Point mutations in a minibinder against a Bro-N domain-containing protein

The surface covered by the binder was a mostly helical face of a Bro-N domain-containing protein from Dysgonomonas alginatilytica, where hydrophobic side chains lay among charged and polar ones. The binder was a helical miniprotein of 93 residues. Every structure and binding outcome described here came from computation, and nothing was measured.

Target sequence: MESGKLYIKEQENGKTEVIFEPVNNTVWLTKSQIATLLGCYTTTITNHVRAIFKSGVLRENEVSYCYHYTNGNSVDMYNFEMIMALTFRVHSRNSEIFRSWLIKRICSKQSLVMKQLTDERKISLN

Starting binder sequence: SEDEEDEELKFEILNDLKALKTQLSSAKLAKKVIKILVEEFKEGNSEGVLEALKELLKYSPNKKIKKLLKKLIKKLEKVVKKQAKKKKKKKKN

Folding the sequences together gives this model.
């Protein structure tokens, strides 16, 4: 299963950019990779994952899978939905950057949909 | 009473979040984010929800959604202010 890419890049001018290169409309990251993304300890991510599953907002079989290495070791992978839920629980500079990016992305998509609906109504009414 | 007003205000906030979700239903990502915000509000993270809604207001071009967001933000600010007051009272006692 291809994991895609999700990380925060610092540009030469000191500005930050979220790099999101999904595969099949998601990414798959380990807890350690999410901790790096959000700028927190892996134990913080572990605790929040547990709390999120306890709350029932996300179902484990829908947002995670266990990757098995040939040496018998394994690691849990988490998708974009879990990363979204985690960013609202982590308090860091990186999580603020990611939350802002996510909200801007929502507003960009909503604006496009409303433009299409408005144009159709103008044609219809005339 | 104050407890009745607080519970009525929380109920209104939950209903307004669900209405916002409906207005954004054509955007699958937005729907998922609003579901997360509902759970964060239920868990007591009113400040986190308020911050997210203010960001949404800042970037939303849709007049109808902005009106709903302004109404929702006003209600949430009351909840955050009451939480801050209770925290200060606890410290003094």
């Amino acid at each position: 299963m291809e994991s895609g890419k999700l990380y925060i890049k610092e540009q030469e001018n000191g500005k930050t950019e979220v790099i999101f290169e999904p595969v099949n409309n998601t990414v798959w990251l380990t807890k350690s990779q999410i901790a790096t993304l959000l700028g927190c300890y892996t134990t913080t991510i572990t605790n929040h994952v547990r709390a999120i599953f306890k709350s029932g907002v996300l179902r484990e079989n829908e947002v995670s899978y266990c990757y098995h290495y040939t040496n018998g070791n394994s690691v849990d992978m988490y998708n974009f939905e879990m990363i979204m839920a985690l960013t609202f629980r982590v308090h860091s500079r990186n999580s603020e950057i990611f939350r802002s990016w996510l909200i801007k992305r929502i507003c960009s998509k909503q604006s496009l949909v409303m433009k299409q609906l408005t144009d159709e109504r103008k044609i219809s009414l005339n | 009473s104050e407890d009745e007003e607080d519970e009525e205000l929380k109920f209104e906030i939950l209903n307004d979040l669900k209405a916002l979700k409906t207005q954004l239903s054509s955007a699958k990502l937005a729907k998922k984010v609003i579901k997360i915000l509902v759970e964060e509000f239920k868990e007591g993270n009113s400040e986190g929800v308020l911050e997210a809604l203010k960001e949404l207001l800042k970037y939303s071009p849709n007049k109808k959604i902005k009106k709903l967001l302004k109404k929702l933000i006003k209600k949430l600010e009351k909840v955050v202010k009451k939480q801050a007051k209770k925290k200060k009272k606890k410290k003094k006692n």

In the starting model, the binder's second helix lay across target residues Met84, Ala85, Phe88, Leu102 and Ile106, while its third helix met Ser100, Ile103, Lys104 and Cys107. Each candidate carried one binder mutation and was compared with the incumbent, the best design up to that point.

With L56Y, in the third helix, affinity for the target was predicted to stay about the same. Binder Leu56 had rested against target Ile103, and the tyrosine kept that contact while also reaching Cys107. The position evidently had room for an aromatic ring, but the added contact brought no clear benefit, and the starting design remained the incumbent.

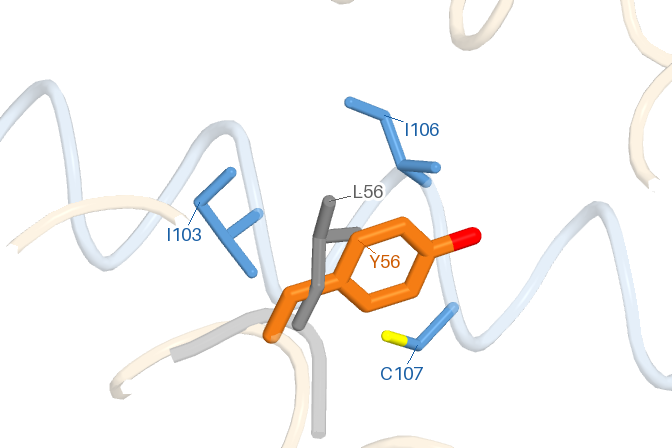
L56Y near target Ile103, Ile106 and Cys107, with the old side chain in gray, the new one in orange and target residues in blue. Only one of the repeated predictions is pictured each time, with dashes for its possible hydrogen bonds; the text counts only contacts that most of the models share.

L37K, in the second helix, left the binder's predicted hold far looser than the incumbent's. The leucine had lain against the ring of target Phe88, whereas the lysine variant could not be placed on the target with confidence. With no reliable new contacts to inspect, a plausible inference was that a charged side chain was poorly tolerated at this hydrophobic spot. Leu37 was retained.

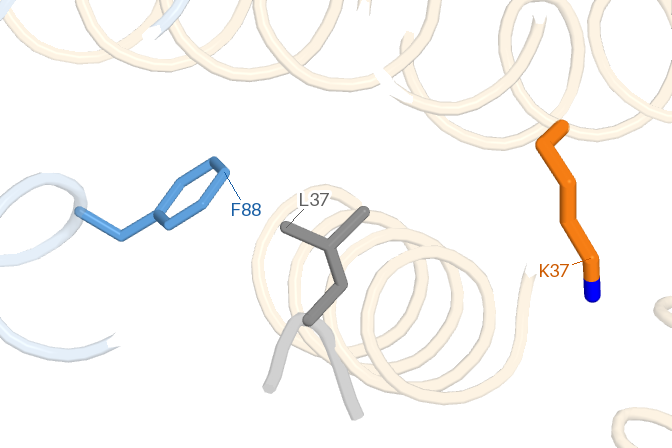
L37K beside target Phe88, with the variant laid onto the earlier design's pose.

E55L, in the third helix, was flagged as a large gain in predicted affinity. The glutamate had hydrogen-bonded to target Ser100 and leaned on Ile103. Leucine gave up the hydrogen bond and nestled against Arg99, Ser100 and Ile103, which suggested that nonpolar contact suited this patch better than a partly buried carboxylate. Elsewhere, binder Glu43 came against target Ser55, and binder Lys32 lost its packing with target Glu81. This candidate became the incumbent.

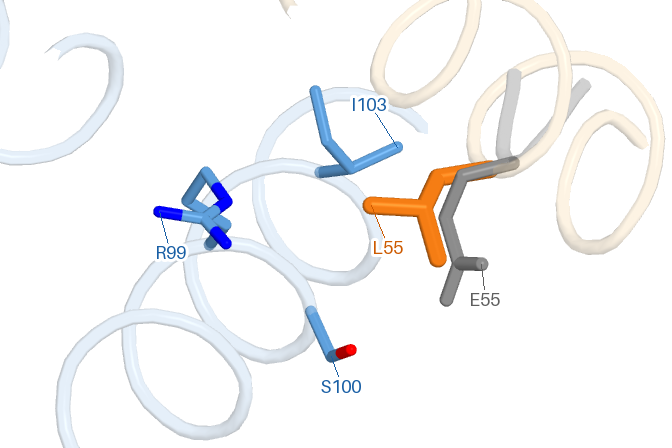
E55L with target Arg99, Ser100 and Ile103.

In the case of Q23M, in the first helix, computed affinity stayed essentially put. Neither glutamine nor methionine made lasting contact with the target, so the added hydrophobicity apparently had nothing to act on. Binder Glu51 came close to the similarly charged target Glu96 without an evident net cost. The mutation was not kept.

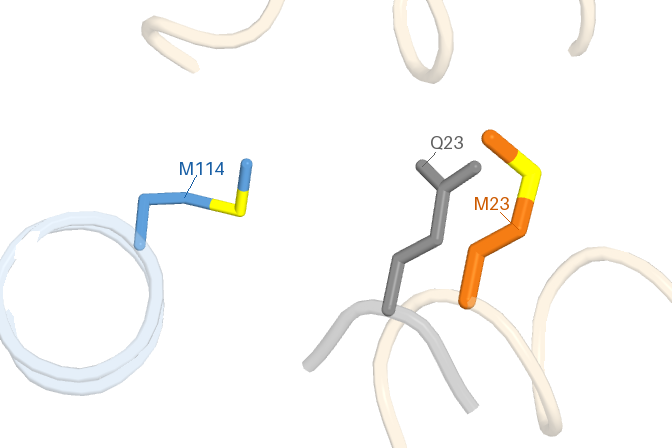
Q23M shown with target Met114.

E51D, in the third helix, left the modelled grip much as it had been. Binder Glu51 had formed a salt bridge with target Arg99, and aspartate, one carbon shorter, kept no consistent contact with the target. The bridge therefore seemed to contribute little overall, as is common for ion pairs that compete with water. The incumbent stood.

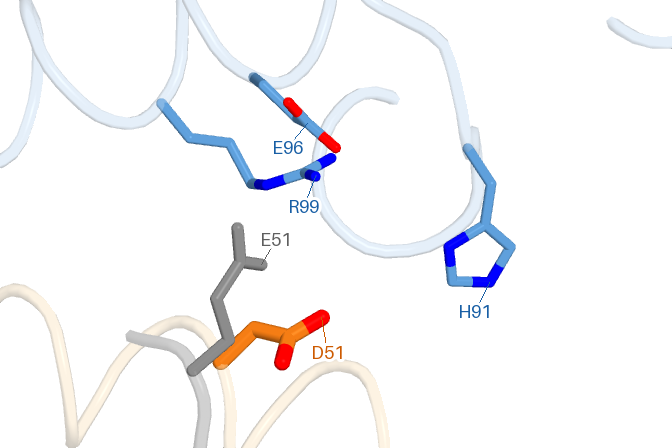
E51D with target His91, Glu96 and Arg99.

A27P, in the loop before the second helix, registered as probably neutral for predicted affinity. The alanine had made no persistent contact with the target, and proline only grazed target Ile106 and Gln110. The loop appeared to accept the rigid ring, but such light contact offered no discernible advantage, and the mutation was set aside.

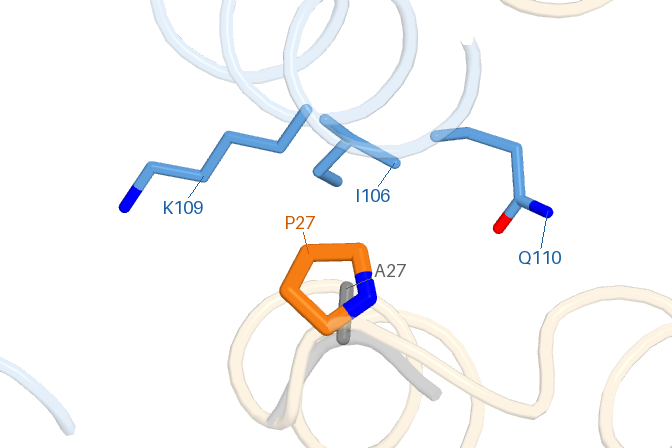
A27P near target Ile106, Lys109 and Gln110.

With V33Q, in the second helix, affinity was expected to decrease. The valine had sat among target Phe88, Leu102 and Ile106. The variant adopted a different pose, in which the glutamine hydrogen-bonded to Arg99, Ser100 and the backbone of Glu96, and lay against Arg99 and Ile103. The hydrophobic cluster probably could not accommodate a longer, polar side chain, and the new hydrogen bonds did not make up for leaving it. Val33 stayed.

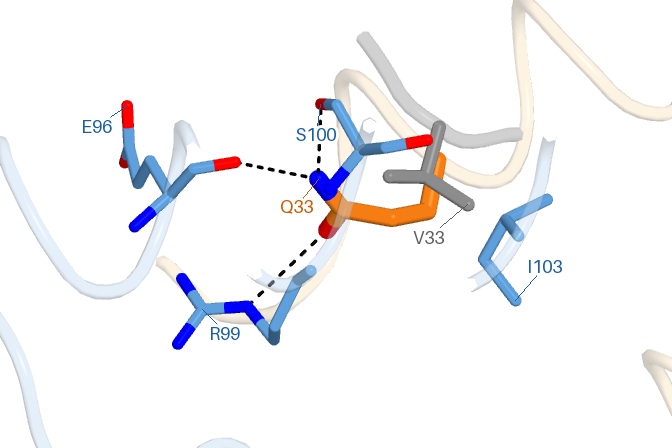
V33Q with target Glu96, Arg99, Ser100 and Ile103, the old binder laid onto the new pose.

A27N made the predicted hold tighter than the incumbent's. Where the loop alanine had found no regular partner, asparagine formed a hydrogen bond to the backbone of target Ile106. Its amide plausibly secured the loop at the edge of the hydrophobic patch, something the side chains of alanine and proline could not do. The contact between binder Glu43 and target Ser55 disappeared. The new incumbent carried both E55L and A27N.

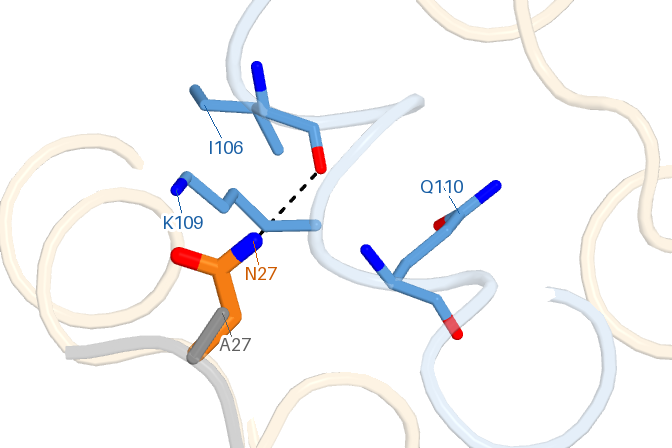
A27N near target Ile106, Lys109 and Gln110.

A52K, in the third helix, signalled a large loss of predicted affinity. The alanine had only brushed target Phe88 and Ile103. Lysine hydrogen-bonded to the Phe88 backbone and pressed against Phe88 and Arg99, bringing its positive charge close to that of the arginine. Binder Glu43 gained a salt bridge with target Arg89, but binder Leu29 lost target Leu102 and Arg105, and binder Val33 also lost Leu102. Bulk and repulsion together may have unseated the second helix, and the candidate was discarded.

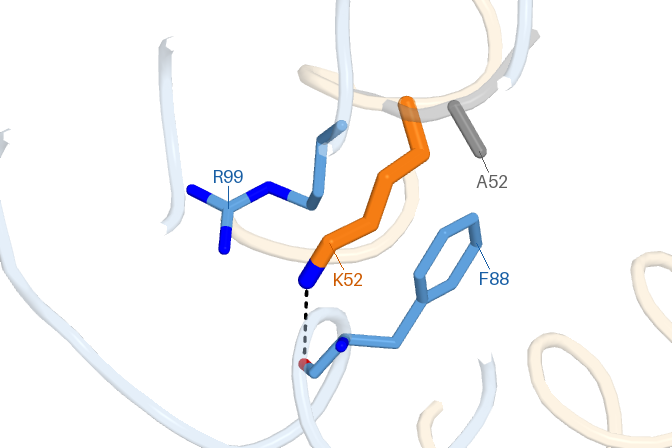
A52K with target Phe88 and Arg99.

When the same position took A52Q, computed affinity fell, though less severely. Glutamine replaced the alanine's light touch with packing against target Phe88 and Arg99. Meanwhile binder Val33 parted from target Phe88 and Leu102, and binder Glu40 no longer packed against target Arg89. Because a neutral side chain also disturbed the second helix, size was the likely shared problem, with charge perhaps adding to it for lysine. Ala52 was retained.

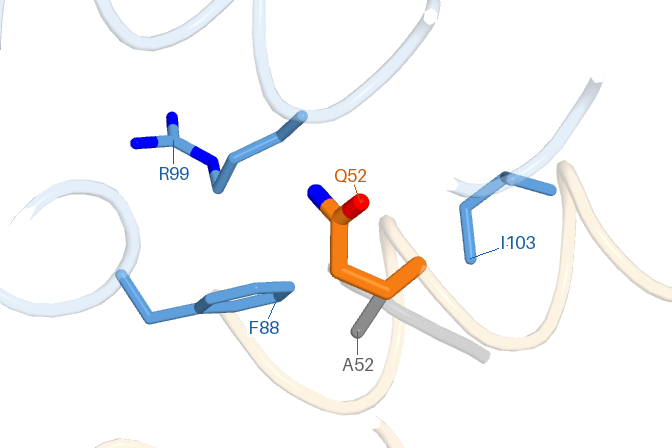
A52Q with target Phe88, Arg99 and Ile103.

S60N, in the loop after the third helix, left the expected hold about where it was. The serine had hydrogen-bonded to target Gln110, whereas asparagine merely skimmed Cys107 and Gln110. That hydrogen bond thus appeared dispensable, and exchanging one small polar residue for another did not displace the incumbent.

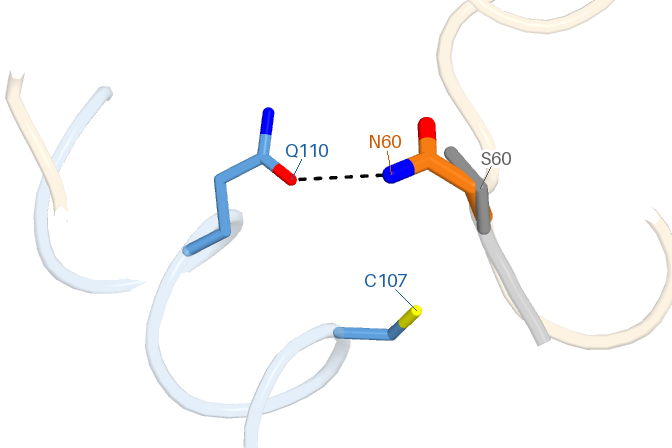
S60N beside target Cys107 and Gln110.

I36V, in the second helix, was marked as a large drop in predicted affinity. The isoleucine had fitted against target Met84, Ala85 and Phe88, and the valine variant yielded no trustworthy pose. Valine is also hydrophobic and branched but has one carbon fewer, so the result suggested that this site had to be filled closely. The missing pose prevented a more detailed explanation, and Ile36 stayed.

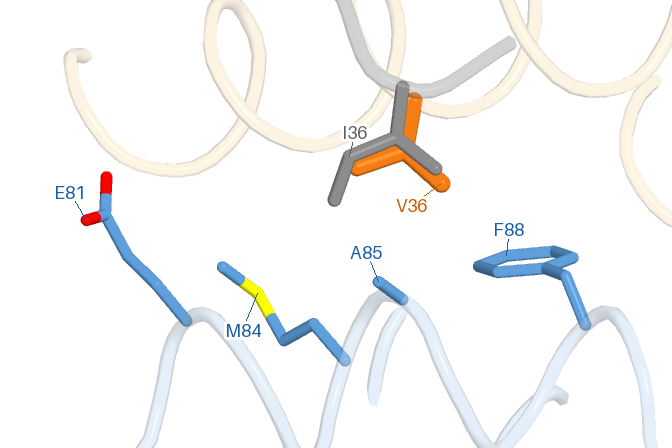
I36V with target Glu81, Met84, Ala85 and Phe88.

With N27Q, modelled affinity was essentially unchanged. Glutamine preserved the asparagine's hydrogen bond to the backbone of target Ile106 and added packing against Lys109. This supported the view that the amide was the useful feature at this loop position and that its exact reach mattered little. The incumbent kept Asn27.

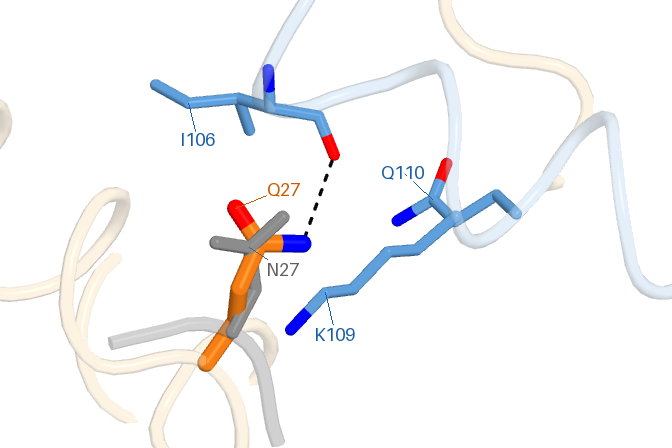
N27Q near target Ile106, Lys109 and Gln110.

L24I, in the first helix, made the predicted hold neither clearly tighter nor looser. The leucine had rested on target Gln110, while isoleucine made no sustained contact, and binder Leu29 also lost touch with target Arg105. Neither contact seemed to bear much of the load. The mutation was not carried forward.

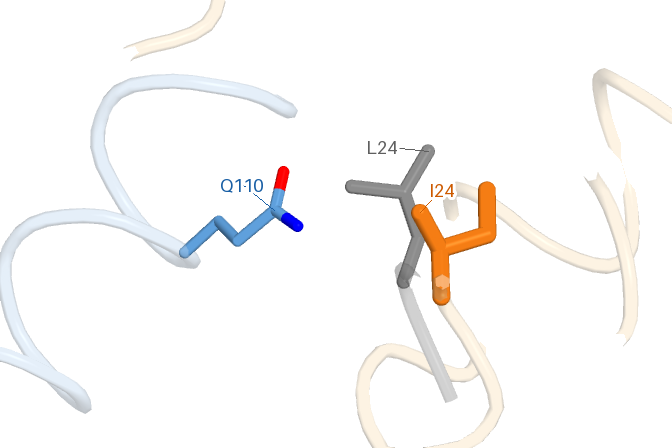
L24I beside target Gln110.

L29I, in the second helix, was flagged as a large loss in computed affinity. Leucine had spanned target Met84, Leu102, Arg105 and Ile106, but isoleucine retained only Ile106. The two residues are isomers, so shape was the likely cause: branching nearer the backbone probably kept isoleucine from reaching across the site. Since the Arg105 contact had been lost harmlessly with L24I, Met84 and Leu102 looked like the more important partners. Leu29 was retained.

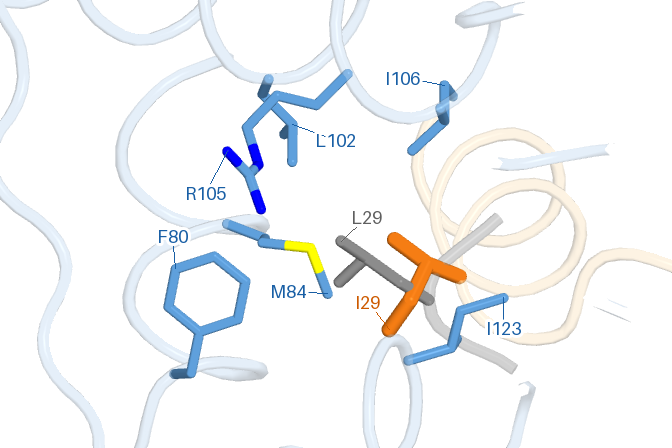
L29I with target Phe80, Met84, Leu102, Arg105, Ile106 and Ile123.

In the case of E40A, in the second helix, affinity was predicted to fall steeply. The glutamate had both packed against target Arg89 and formed a salt bridge with it, and alanine did neither. Binder Glu43 took up a salt bridge with Arg89 but did not rescue the design. This implied that the placement or packing of Glu40 mattered, beyond simply having an acid nearby. The incumbent was unchanged.

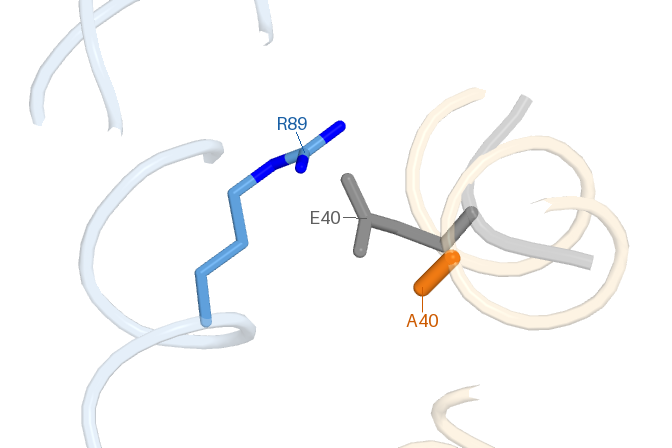
E40A beside target Arg89.

L24E left the computed hold on the target much as before. The leucine's contact with target Gln110 was lost, and glutamate formed no stable replacement. As both a hydrophobic and an acidic substitute were tolerated, this position in the first helix appeared peripheral to the interface. Leu24 stayed in the incumbent.

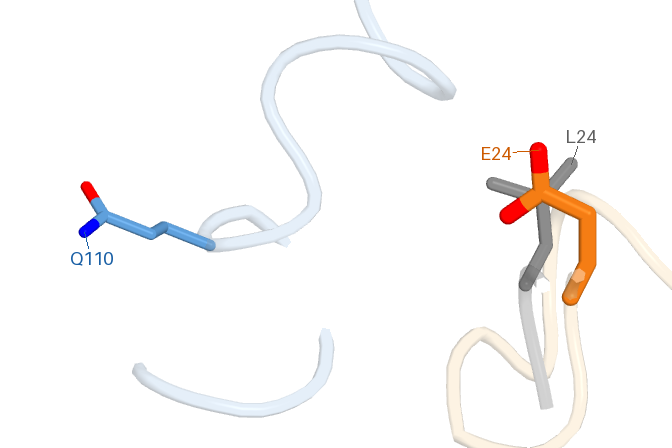
L24E beside target Gln110.

S60M registered as a gain in predicted affinity. Methionine traded the loop serine's hydrogen bond to target Gln110 for packing against Cys107. Binder Asn27 picked up a hydrogen bond to Gln110, and binder Lys32 lost its salt bridge with target Glu81. Given that asparagine at position 60 had only skimmed Cys107 to no effect, the longer nonpolar side chain was a plausible source of the gain, although the new Asn27 bond may have contributed. This candidate became the incumbent.

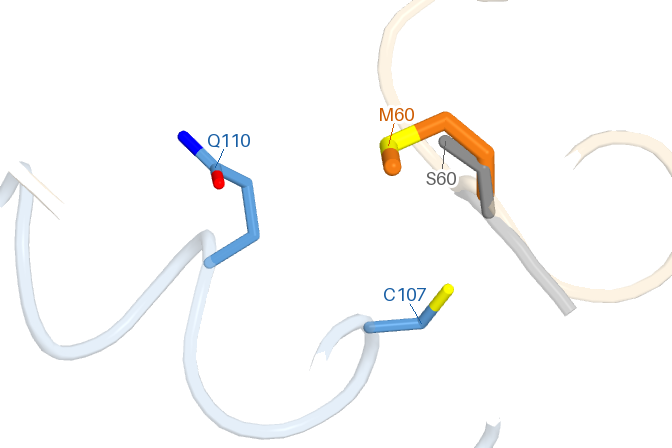
S60M beside target Cys107 and Gln110.

The best design overall combined A27N, E55L and S60M. It was predicted to bind far better than the starting design, and its interface was modelled with confidence.

Final binder sequence: SEDEEDEELKFEILNDLKALKTQLSSNKLAKKVIKILVEEFKEGNSEGVLEALKLLLKYMPNKKIKKLLKKLIKKLEKVVKKQAKKKKKKKKN

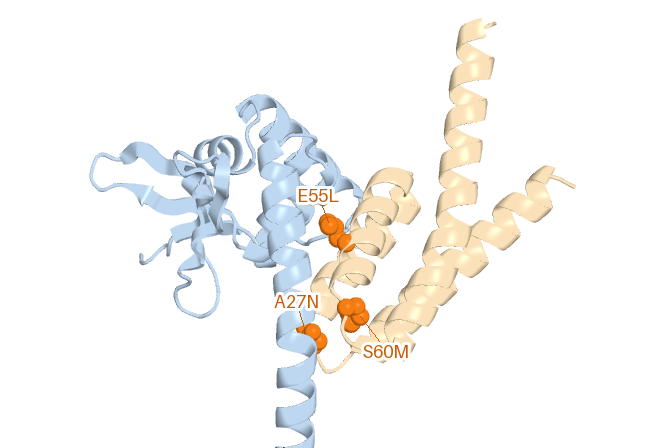
The whole final complex, with the target in pale blue, the binder in pale orange and the side chains that differ from the start as orange spheres.

Taken together, the predictions favored a closely fitted hydrophobic ridge on the binder's second helix. It comprised Leu29 against target Met84, Leu102 and Ile106; Val33 against Phe88, Leu102 and Ile106; Ile36 against Met84, Ala85 and Phe88; and Leu37 against Phe88. Beside this ridge, they favored binder Glu40 paired with target Arg89 and a small residue, alanine, at binder position 52. They also favored leucine at binder position 55 over target Ile103, methionine at position 60 against target Cys107, and an amide side chain at position 27 bonded to the backbone of target Ile106. Binder positions 23, 24, 51 and 56 tolerated the substitutions tried. The changes to avoid, according to the predictions, were polar or charged residues in the ridge, even small alterations to its size or branching, long side chains at position 52, and removal of the glutamate facing target Arg89.